# Designing a Minibinder for a Putative 4-Hydroxybenzoyl-CoA Thioesterase

The target was a putative bacterial 4-hydroxybenzoyl-CoA thioesterase.

Target sequence: MMLSNTLKRRVEWGDCDPAGIVFNPQFFRWFDHGTSMLYEAAGWPKQEMLAKFGAAGCPLVDTRATFKAPCSYGDDIEITTEVAEVKDRSFDIRHTLTKNGKVCVEGVETRVWTVKDPERGLKSAPIPEELVRRFRAE

Starting binder: DAERQKLSFEVKDEDTNLDVKVEVEIERDEDGKDVTPTIRLRFRGKDGGYVQPSPEAIFAIASAVSLLR

The two are predicted to dock like this:
Amino acid sequence: MMLSNTLKRRVEWGDCDPAGIVFNPQFFRWFDHGTSMLYEAAGWPKQEMLAKFGAAGCPLVDTRATFKAPCSYGDDIEITTEVAEVKDRSFDIRHTLTKNGKVCVEGVETRVWTVKDPERGLKSAPIPEELVRRFRAE
Amino acid sequence: DAERQKLSFEVKDEDTNLDVKVEVEIERDEDGKDVTPTIRLRFRGKDGGYVQPSPEAIFAIASAVSLLR
């Protein structure tokens, strides 16, 4: 079982195009927030997590979304964000957005664990073992 | 097989003042009958290293890509 977190929200007018349909780029914003809350579920807000483990960051290198059904102004939605895979230096996060139990949008993102490097700026590094255990809900 | 459209470009992330190279893939399902579009974005620094795009840069890029459909 992998770490997960579920957010509930209502679609607001500011999330939508003039027809009252969620503007697709908004889902990437919501998924990014879901990832931030997943880090909090692991034990720390992102900046505290990075400081605790001596990381420079966990940059987003790949994100994709599949748009199966629209969401409208006033819809109540749930966004489940979960760790999908943990590798040596990277991890995948999955997002599932549902409305009334029906999947509307699916997302997957990949992040790389990094430290500062004097020559490259950021360099990949192994994910700390304690954080790996938290991502795996161990 | 899935139908893919690919493009690449560079943008200046105005919040971080960093150049971000973006690779975009847009996919449809294998037979093309389902309207289940997929947008994939990949980010890297100008020199091939790692860069964290700002939320505003991601939104702007995704907005531009969404207009291609």
């Amino acid at each position: 079982m992998m770490l997960s977190n579920t957010l509930k929200r209502r679609v607001e007018w500011g999330d939508c195009d003039p027809a009252g349909i969620v503007f697709n780029p908004q889902f990437f914003r919501w998924f990014d927030h879901g990832t931030s809350m997943l880090y909090e579920a692991a034990g720390w807000p992102k900046q505290e997590m990075l400081a605790k483990f001596g990381a420079a960051g966990c940059p987003l290198v790949d994100t994709r979304a599949t748009f199966k059904a629209p969401c409208s102004y006033g819809d109540d939605i749930e966004i489940t964000t979960e760790v999908a895979e943990v590798k040596d230096r990277s991890f995948d996060i999955r997002h599932t957005l549902t409305k009334n139990g029906k999947v509307c949008v699916e997302g997957v993102e990949t992040r790389v664990w990094t430290v500062k490097d004097p020559e490259r700026g950021l360099k990949s590094a192994p994910i700390p073992e304690e954080l790996v255990r938290r991502f795996r809900a161990e | 097989d899935a139908e893919r459209q690919k493009l690449s470009f560079e943008v200046k992330d105005e919040d971080t003042n960093l150049d971000v190279k973006v690779e975009v893939e847009i996919e449809r399902d294998e037979d093309g009958k389902d309207v289940t579009p997929t947008i994939r974005l990949r980010f890297r620094g100008k020199d091939g290293g790692y860069v964290q795009p700002s939320p505003e840069a991601i939104f702007a890029i995704a907005s531009a890509v969404s207009l291609l459909r």

All structures here were computed rather than measured, so every effect on binding is a prediction.

## 1. I39→V

The binder substitution I39→V scored above the starting design and became the current lead. I39, in the binder's third strand, had touched target F28 and F67. Valine kept F67 and the backbone hydrogen bond to target A65 but lost F28, while binder Y50 gained target P59. Valine is shorter yet still hydrophobic and β-branched, so it may have let the strand settle more comfortably.

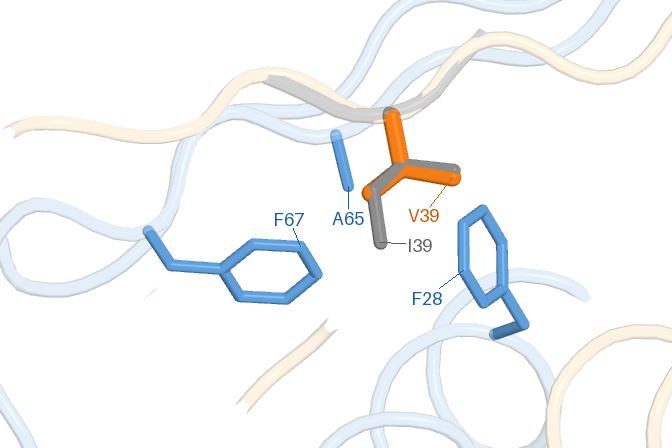
I39→V near target F28, A65 and F67, with the old side chain gray, the new one orange and target residues blue. In every panel, a dashed line is a polar contact in that particular model; the discussion ignores those that don't recur across predictions.

## 2. S63→L

With S63→L, the mutant scored far below the current lead. This binder helix position traded its contact with target F23 for one with P25. Binder F59 also lost F23, and binder R42 and Y50 lost contacts with target D62 and P59. Leucine's bulk probably displaced the helix.

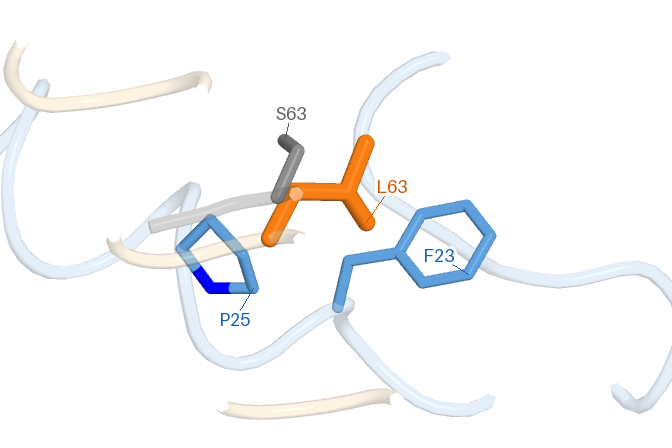
S63→L beside target F23 and P25.

## 3. S63→W

S63→W also scored far below the current lead. Tryptophan touched target F23, as serine had, while binder Y50 lost target P59 and binder F43 gained target V61. Two large side chains had now fared poorly here, suggesting limited room.

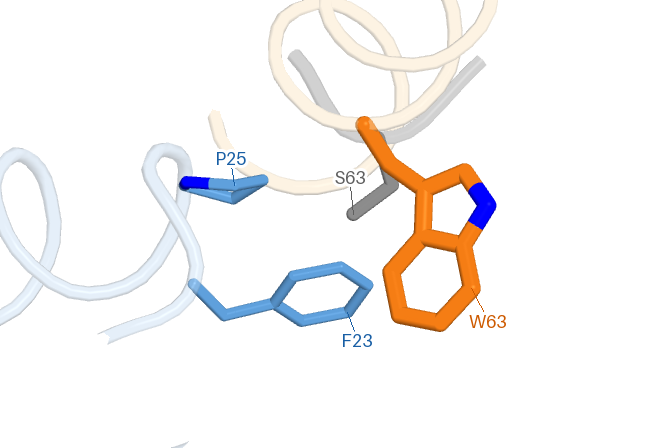
S63→W beside target F23 and P25.

## 4. F43→Q

F43→Q put the mutant far below the current lead. In the binder's third strand, F43 had rested against target L60 and made a backbone hydrogen bond to V61. The mutant could not be placed reliably on the target, so its contacts were unknown. Polar glutamine likely removed a hydrophobic anchor.

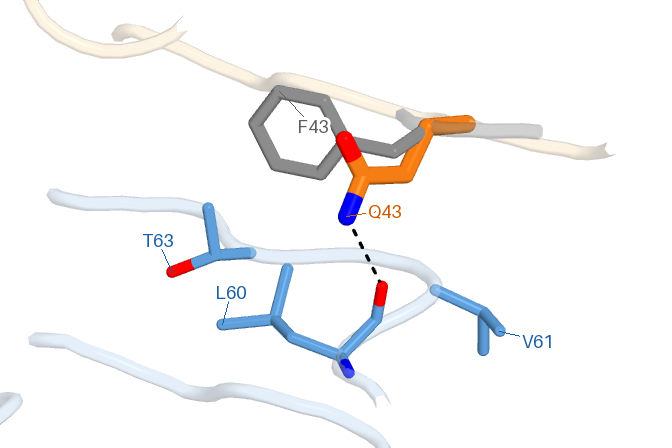
F43→Q near target L60, V61 and T63.

## 5. V39→K

The V39→K mutant scored far below the current lead. Lysine preserved the backbone bond to target A65 and the contact with F67, but farther along the strand, binder T36 and P37 lost their packing against target K68 and F67. A long, charged side chain probably suited this nonpolar spot poorly and loosened its neighbors.

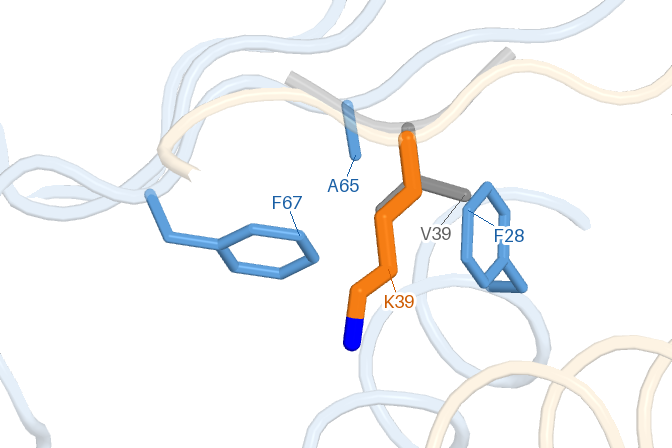
V39→K near target F28, A65 and F67.

## 6. Y50→F

Y50→F dropped the score far below that of the current lead. From a binder loop, Y50 had reached target P59, V61, V112, T114, L122 and S124. Phenylalanine lost P59, added K123 and kept the rest. Tyrosine's hydroxyl had no identified hydrogen bond, and this small exchange did not explain so large a drop.

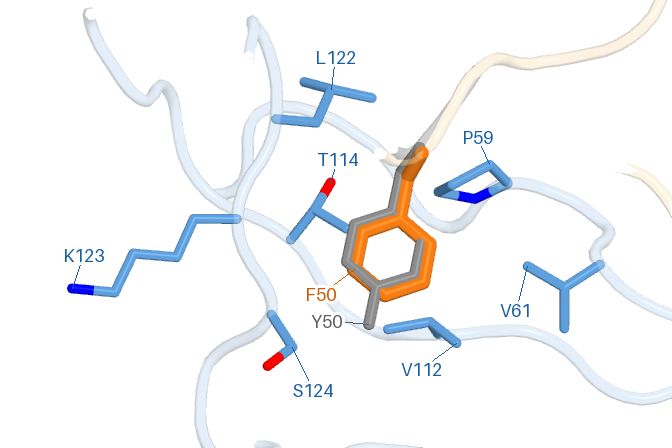
Y50→F among target P59, V61, V112, T114, L122, K123 and S124.

## 7. V51→F

After V51→F, the design scored far below the current lead. This binder loop residue had only grazed target P59 and L60, and the larger ring merely added a brush with L122. Elsewhere, binder F43 and I58 gained target V61 and F28, while binder R42 lost target D62. The extra bulk may have shifted the binder without finding a pocket.

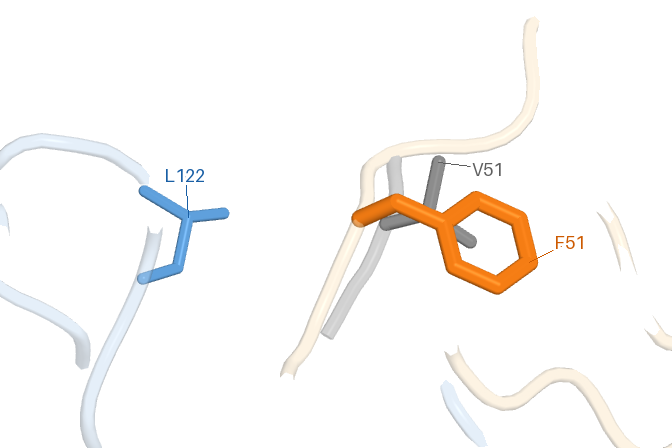
V51→F near target L122.

## 8. L68→F

L68→F likewise scored far below the current lead. Neither side chain at this loop position near the binder's end touched the target consistently. Binder F43, P53 and I58 even gained contacts with target V61, L60 and F28, respectively, so the interface offered no clear explanation.

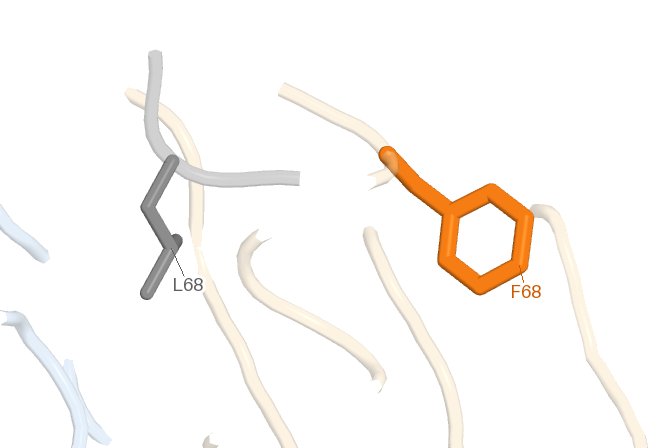
L68→F, with the old binder overlaid on the new pose and no target residue close enough to draw.

## 9. R40→A

R40→A left the mutant far below the current lead. On the binder's third strand, R40 had formed a salt bridge with target D62 while lying against the similarly charged target R64. Alanine retained only the R64 contact, and binder R42 and Y50 lost contacts with target D62 and P59. The salt bridge apparently outweighed any repulsion from R64.

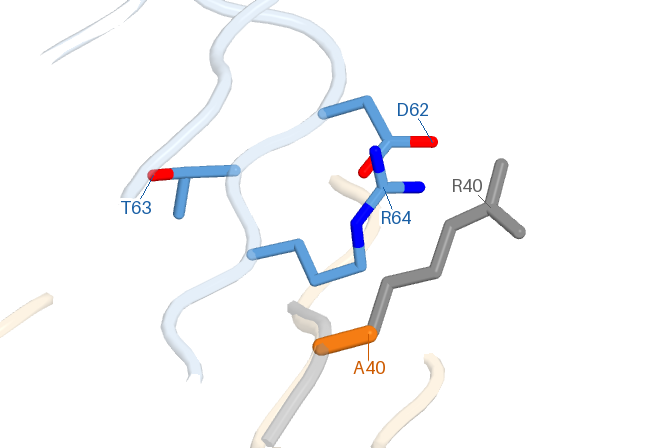
R40→A near target D62, T63 and R64.

## 10. R40→Q

The R40→Q mutant scored far below the current lead too. Glutamine touched target D62 and R64 and hydrogen-bonded to D62, but it could not form a salt bridge. Binder Y50 again lost target P59. Together with alanine, this suggested that the positive charge mattered and a neutral hydrogen bond could not replace it.

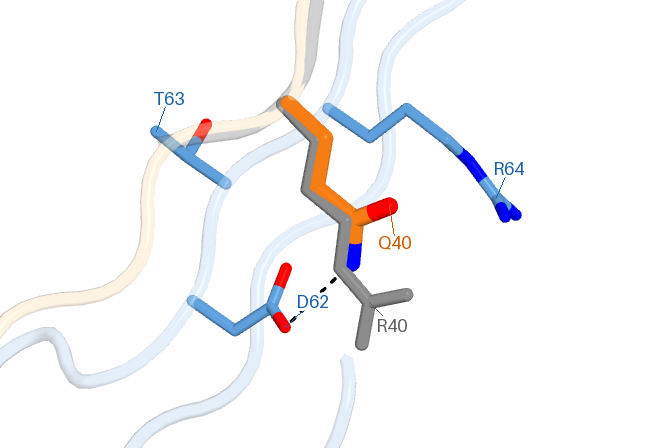
R40→Q near target D62, T63 and R64.

## 11. Y50→H

With Y50→H, the score fell far below that of the current lead. Histidine kept target V112, T114 and L122 but lost P59, V61 and S124. Binder Q52 also lost its hydrogen bond to the backbone of target L60. The more polar ring may have matched this largely hydrophobic patch poorly.

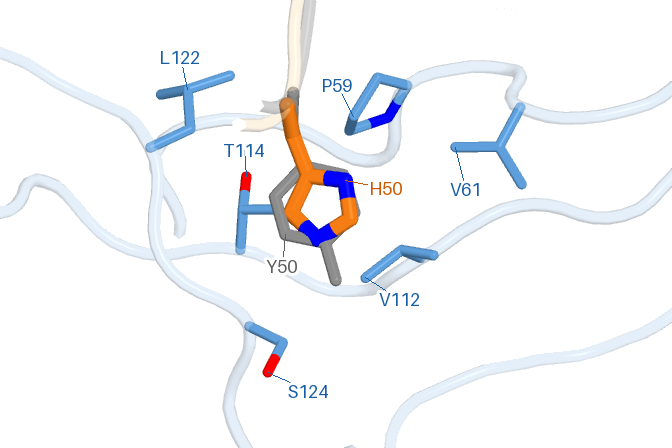
Y50→H among target P59, V61, V112, T114, L122 and S124.

## 12. P37→R

P37→R scored above the current lead and replaced it, so later mutants carried I39→V + P37→R. Like proline, arginine in this binder strand touched target F67 and bonded to it backbone to backbone. The gains lay elsewhere: binder F43 added target V61 and T63, and binder P53 added target L60.

Proline lacks a backbone NH and fits β-strands poorly, so removing it may have improved pairing between the binder and target strands. No salt bridge appeared to suggest a role for the new charge.

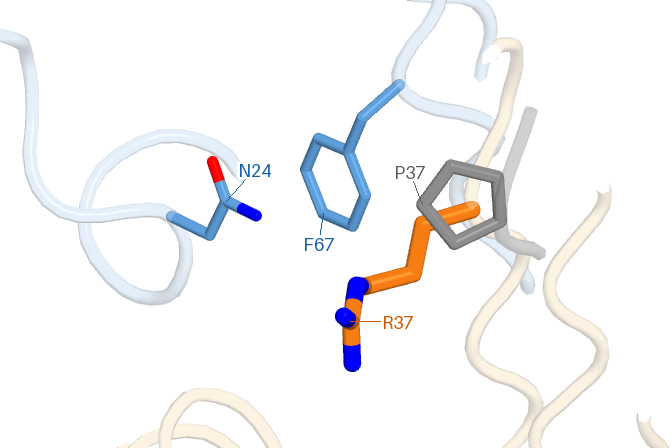
P37→R near target N24 and F67.

## 13. P55→G

P55→G scored level with the current lead, which was retained. Neither residue at this binder helix position made a lasting target contact, and glycine's added flexibility had no evident cost.

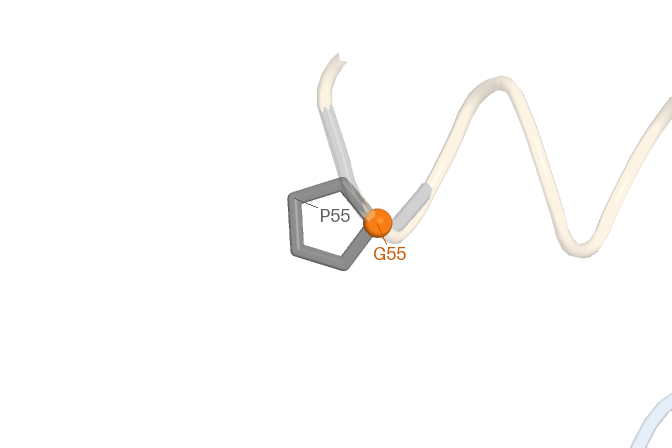
P55→G, with no target residue close enough to draw.

## 14. Y50→F

Tried on the new lead, Y50→F scored about the same and was not adopted. Binder Y50 by now also touched target K123, and phenylalanine kept every partner except P59. The same substitution had been very costly in mutant 6, so its effect seemed to depend on the rest of the binder. Better strand pairing may have made the loop more forgiving.

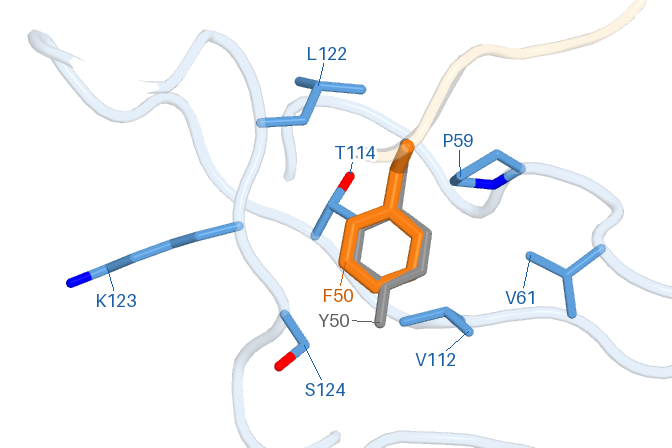
Y50→F in the new lead, among target P59, V61, V112, T114, L122, K123 and S124.

## 15. V35→L

V35→L scored neither above nor below the current lead, which stayed in place. Both side chains, in the binder's third strand, only skimmed target F67 and K68. A slightly larger hydrophobic residue apparently had little to gain at this edge.

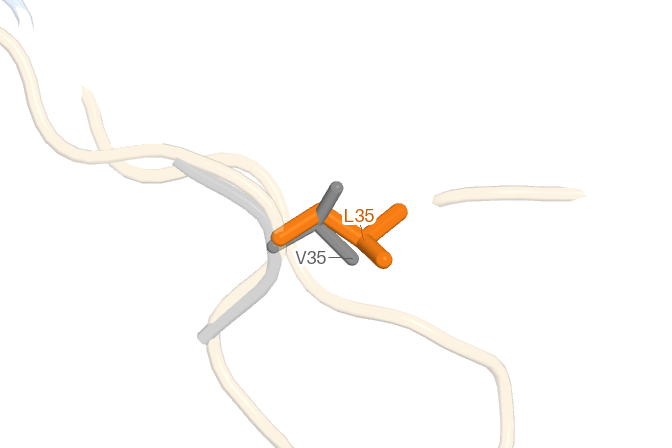
V35→L, with no target residue close enough to draw.

## 16. S63→T

The S63→T mutant roughly matched the current lead and was set aside. Threonine kept serine's contact with target F23, while binder S66 gained target P25 and binder Y50 lost target K123. One extra methyl group seemed to fit where leucine and tryptophan had not, although those were tested on the earlier lead.

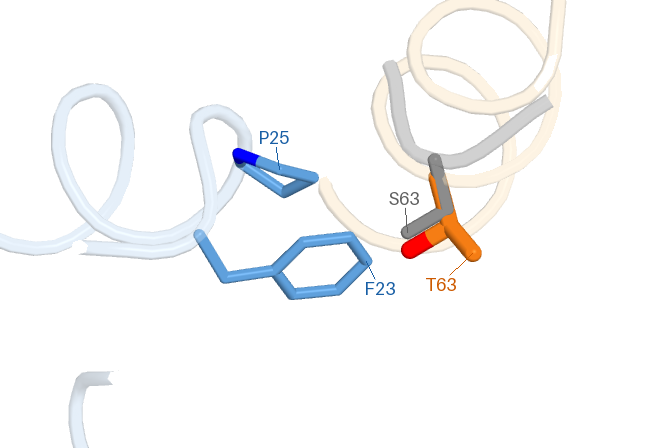
S63→T beside target F23 and P25.

## 17. F59→M

F59→M made little difference to the score, and the current lead stood. From the binder helix, F59 had touched target F23, P25 and R29. Flexible methionine kept P25 and R29, suggesting that the aromatic contact with F23 was dispensable.

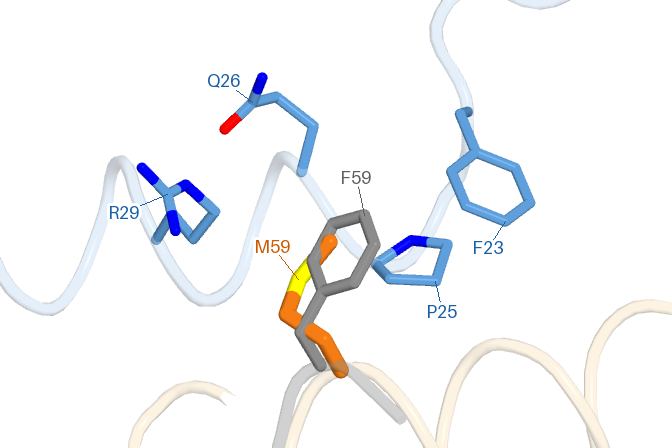
F59→M near target F23, P25, Q26 and R29.

## 18. Y50→I

With Y50→I, the mutant scored on par with the current lead and did not displace it. Isoleucine in the binder loop retained target P59, T114, L122 and S124 but lost V61, V112 and K123. On this lead, a smaller hydrophobic side chain was apparently enough.

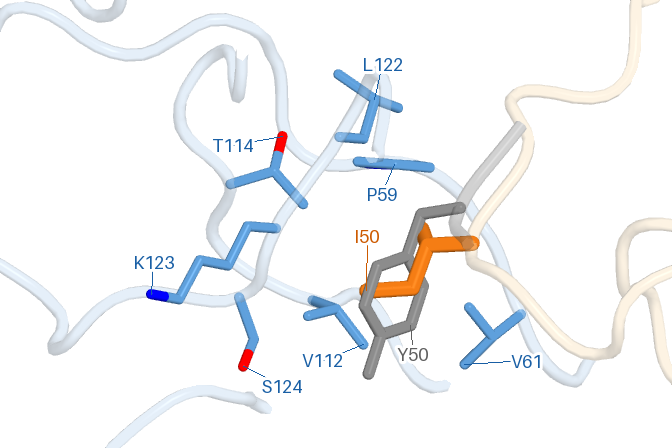
Y50→I among target P59, V61, V112, T114, L122, K123 and S124.

## 19. F59→Q

F59→Q scored about even with the current lead and was not kept. Glutamine lost target F23 but still lay against P25 and R29, adding hydrogen bonds to the P25 backbone and to R29. These polar interactions may have offset the lost ring packing.

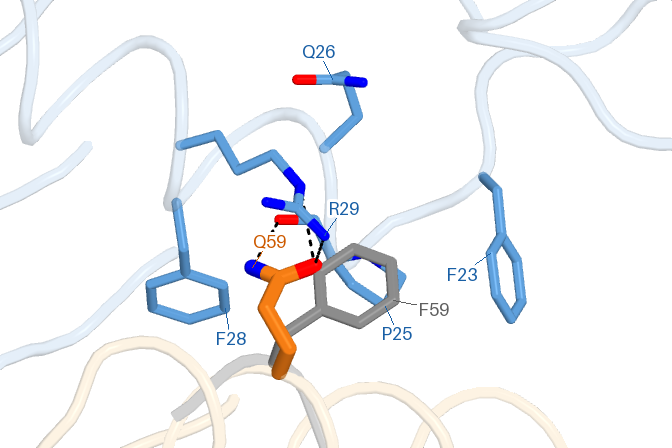
F59→Q near target F23, P25, Q26, F28 and R29.

## What the target wants from a binder

The best design was mutant 12, carrying I39→V + P37→R. It scored far above the starting design, and its interface was predicted with confidence.

Final binder: DAERQKLSFEVKDEDTNLDVKVEVEIERDEDGKDVTRTVRLRFRGKDGGYVQPSPEAIFAIASAVSLLR

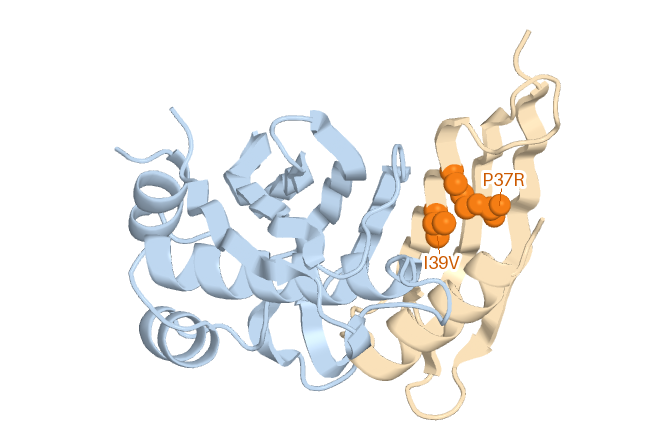
The final complex, with the target pale blue, the binder pale orange and side chains that differ from the start as orange spheres.

Above all, the predictions favored a binder strand paired with the target's strand, with binder R37, V39, L41 and F43 making backbone hydrogen bonds to target F67, A65, T63 and V61, respectively. Along that binder strand, they favored arginine over proline at 37, a compact hydrophobic residue at 39, a positive charge at 40 facing target D62, and a hydrophobic ring at 43 against target L60.

Binder position 50 covered the target patch around P59, V112, T114 and L122. Tyrosine served on both leads, while phenylalanine and isoleucine matched it on the later one. In the binder helix, the predictions favored a small residue at 63 beside target F23, whereas 59 accepted aromatic, aliphatic or polar side chains that reached target P25 and R29.

The binder changes to avoid, by these predictions, were lysine at 39, a neutral residue at 40, glutamine at 43, histidine at 50, and added bulk at 51, 63 or 68. Several of those were tested only once, and Y50→F showed that a substitution's effect could change with the lead.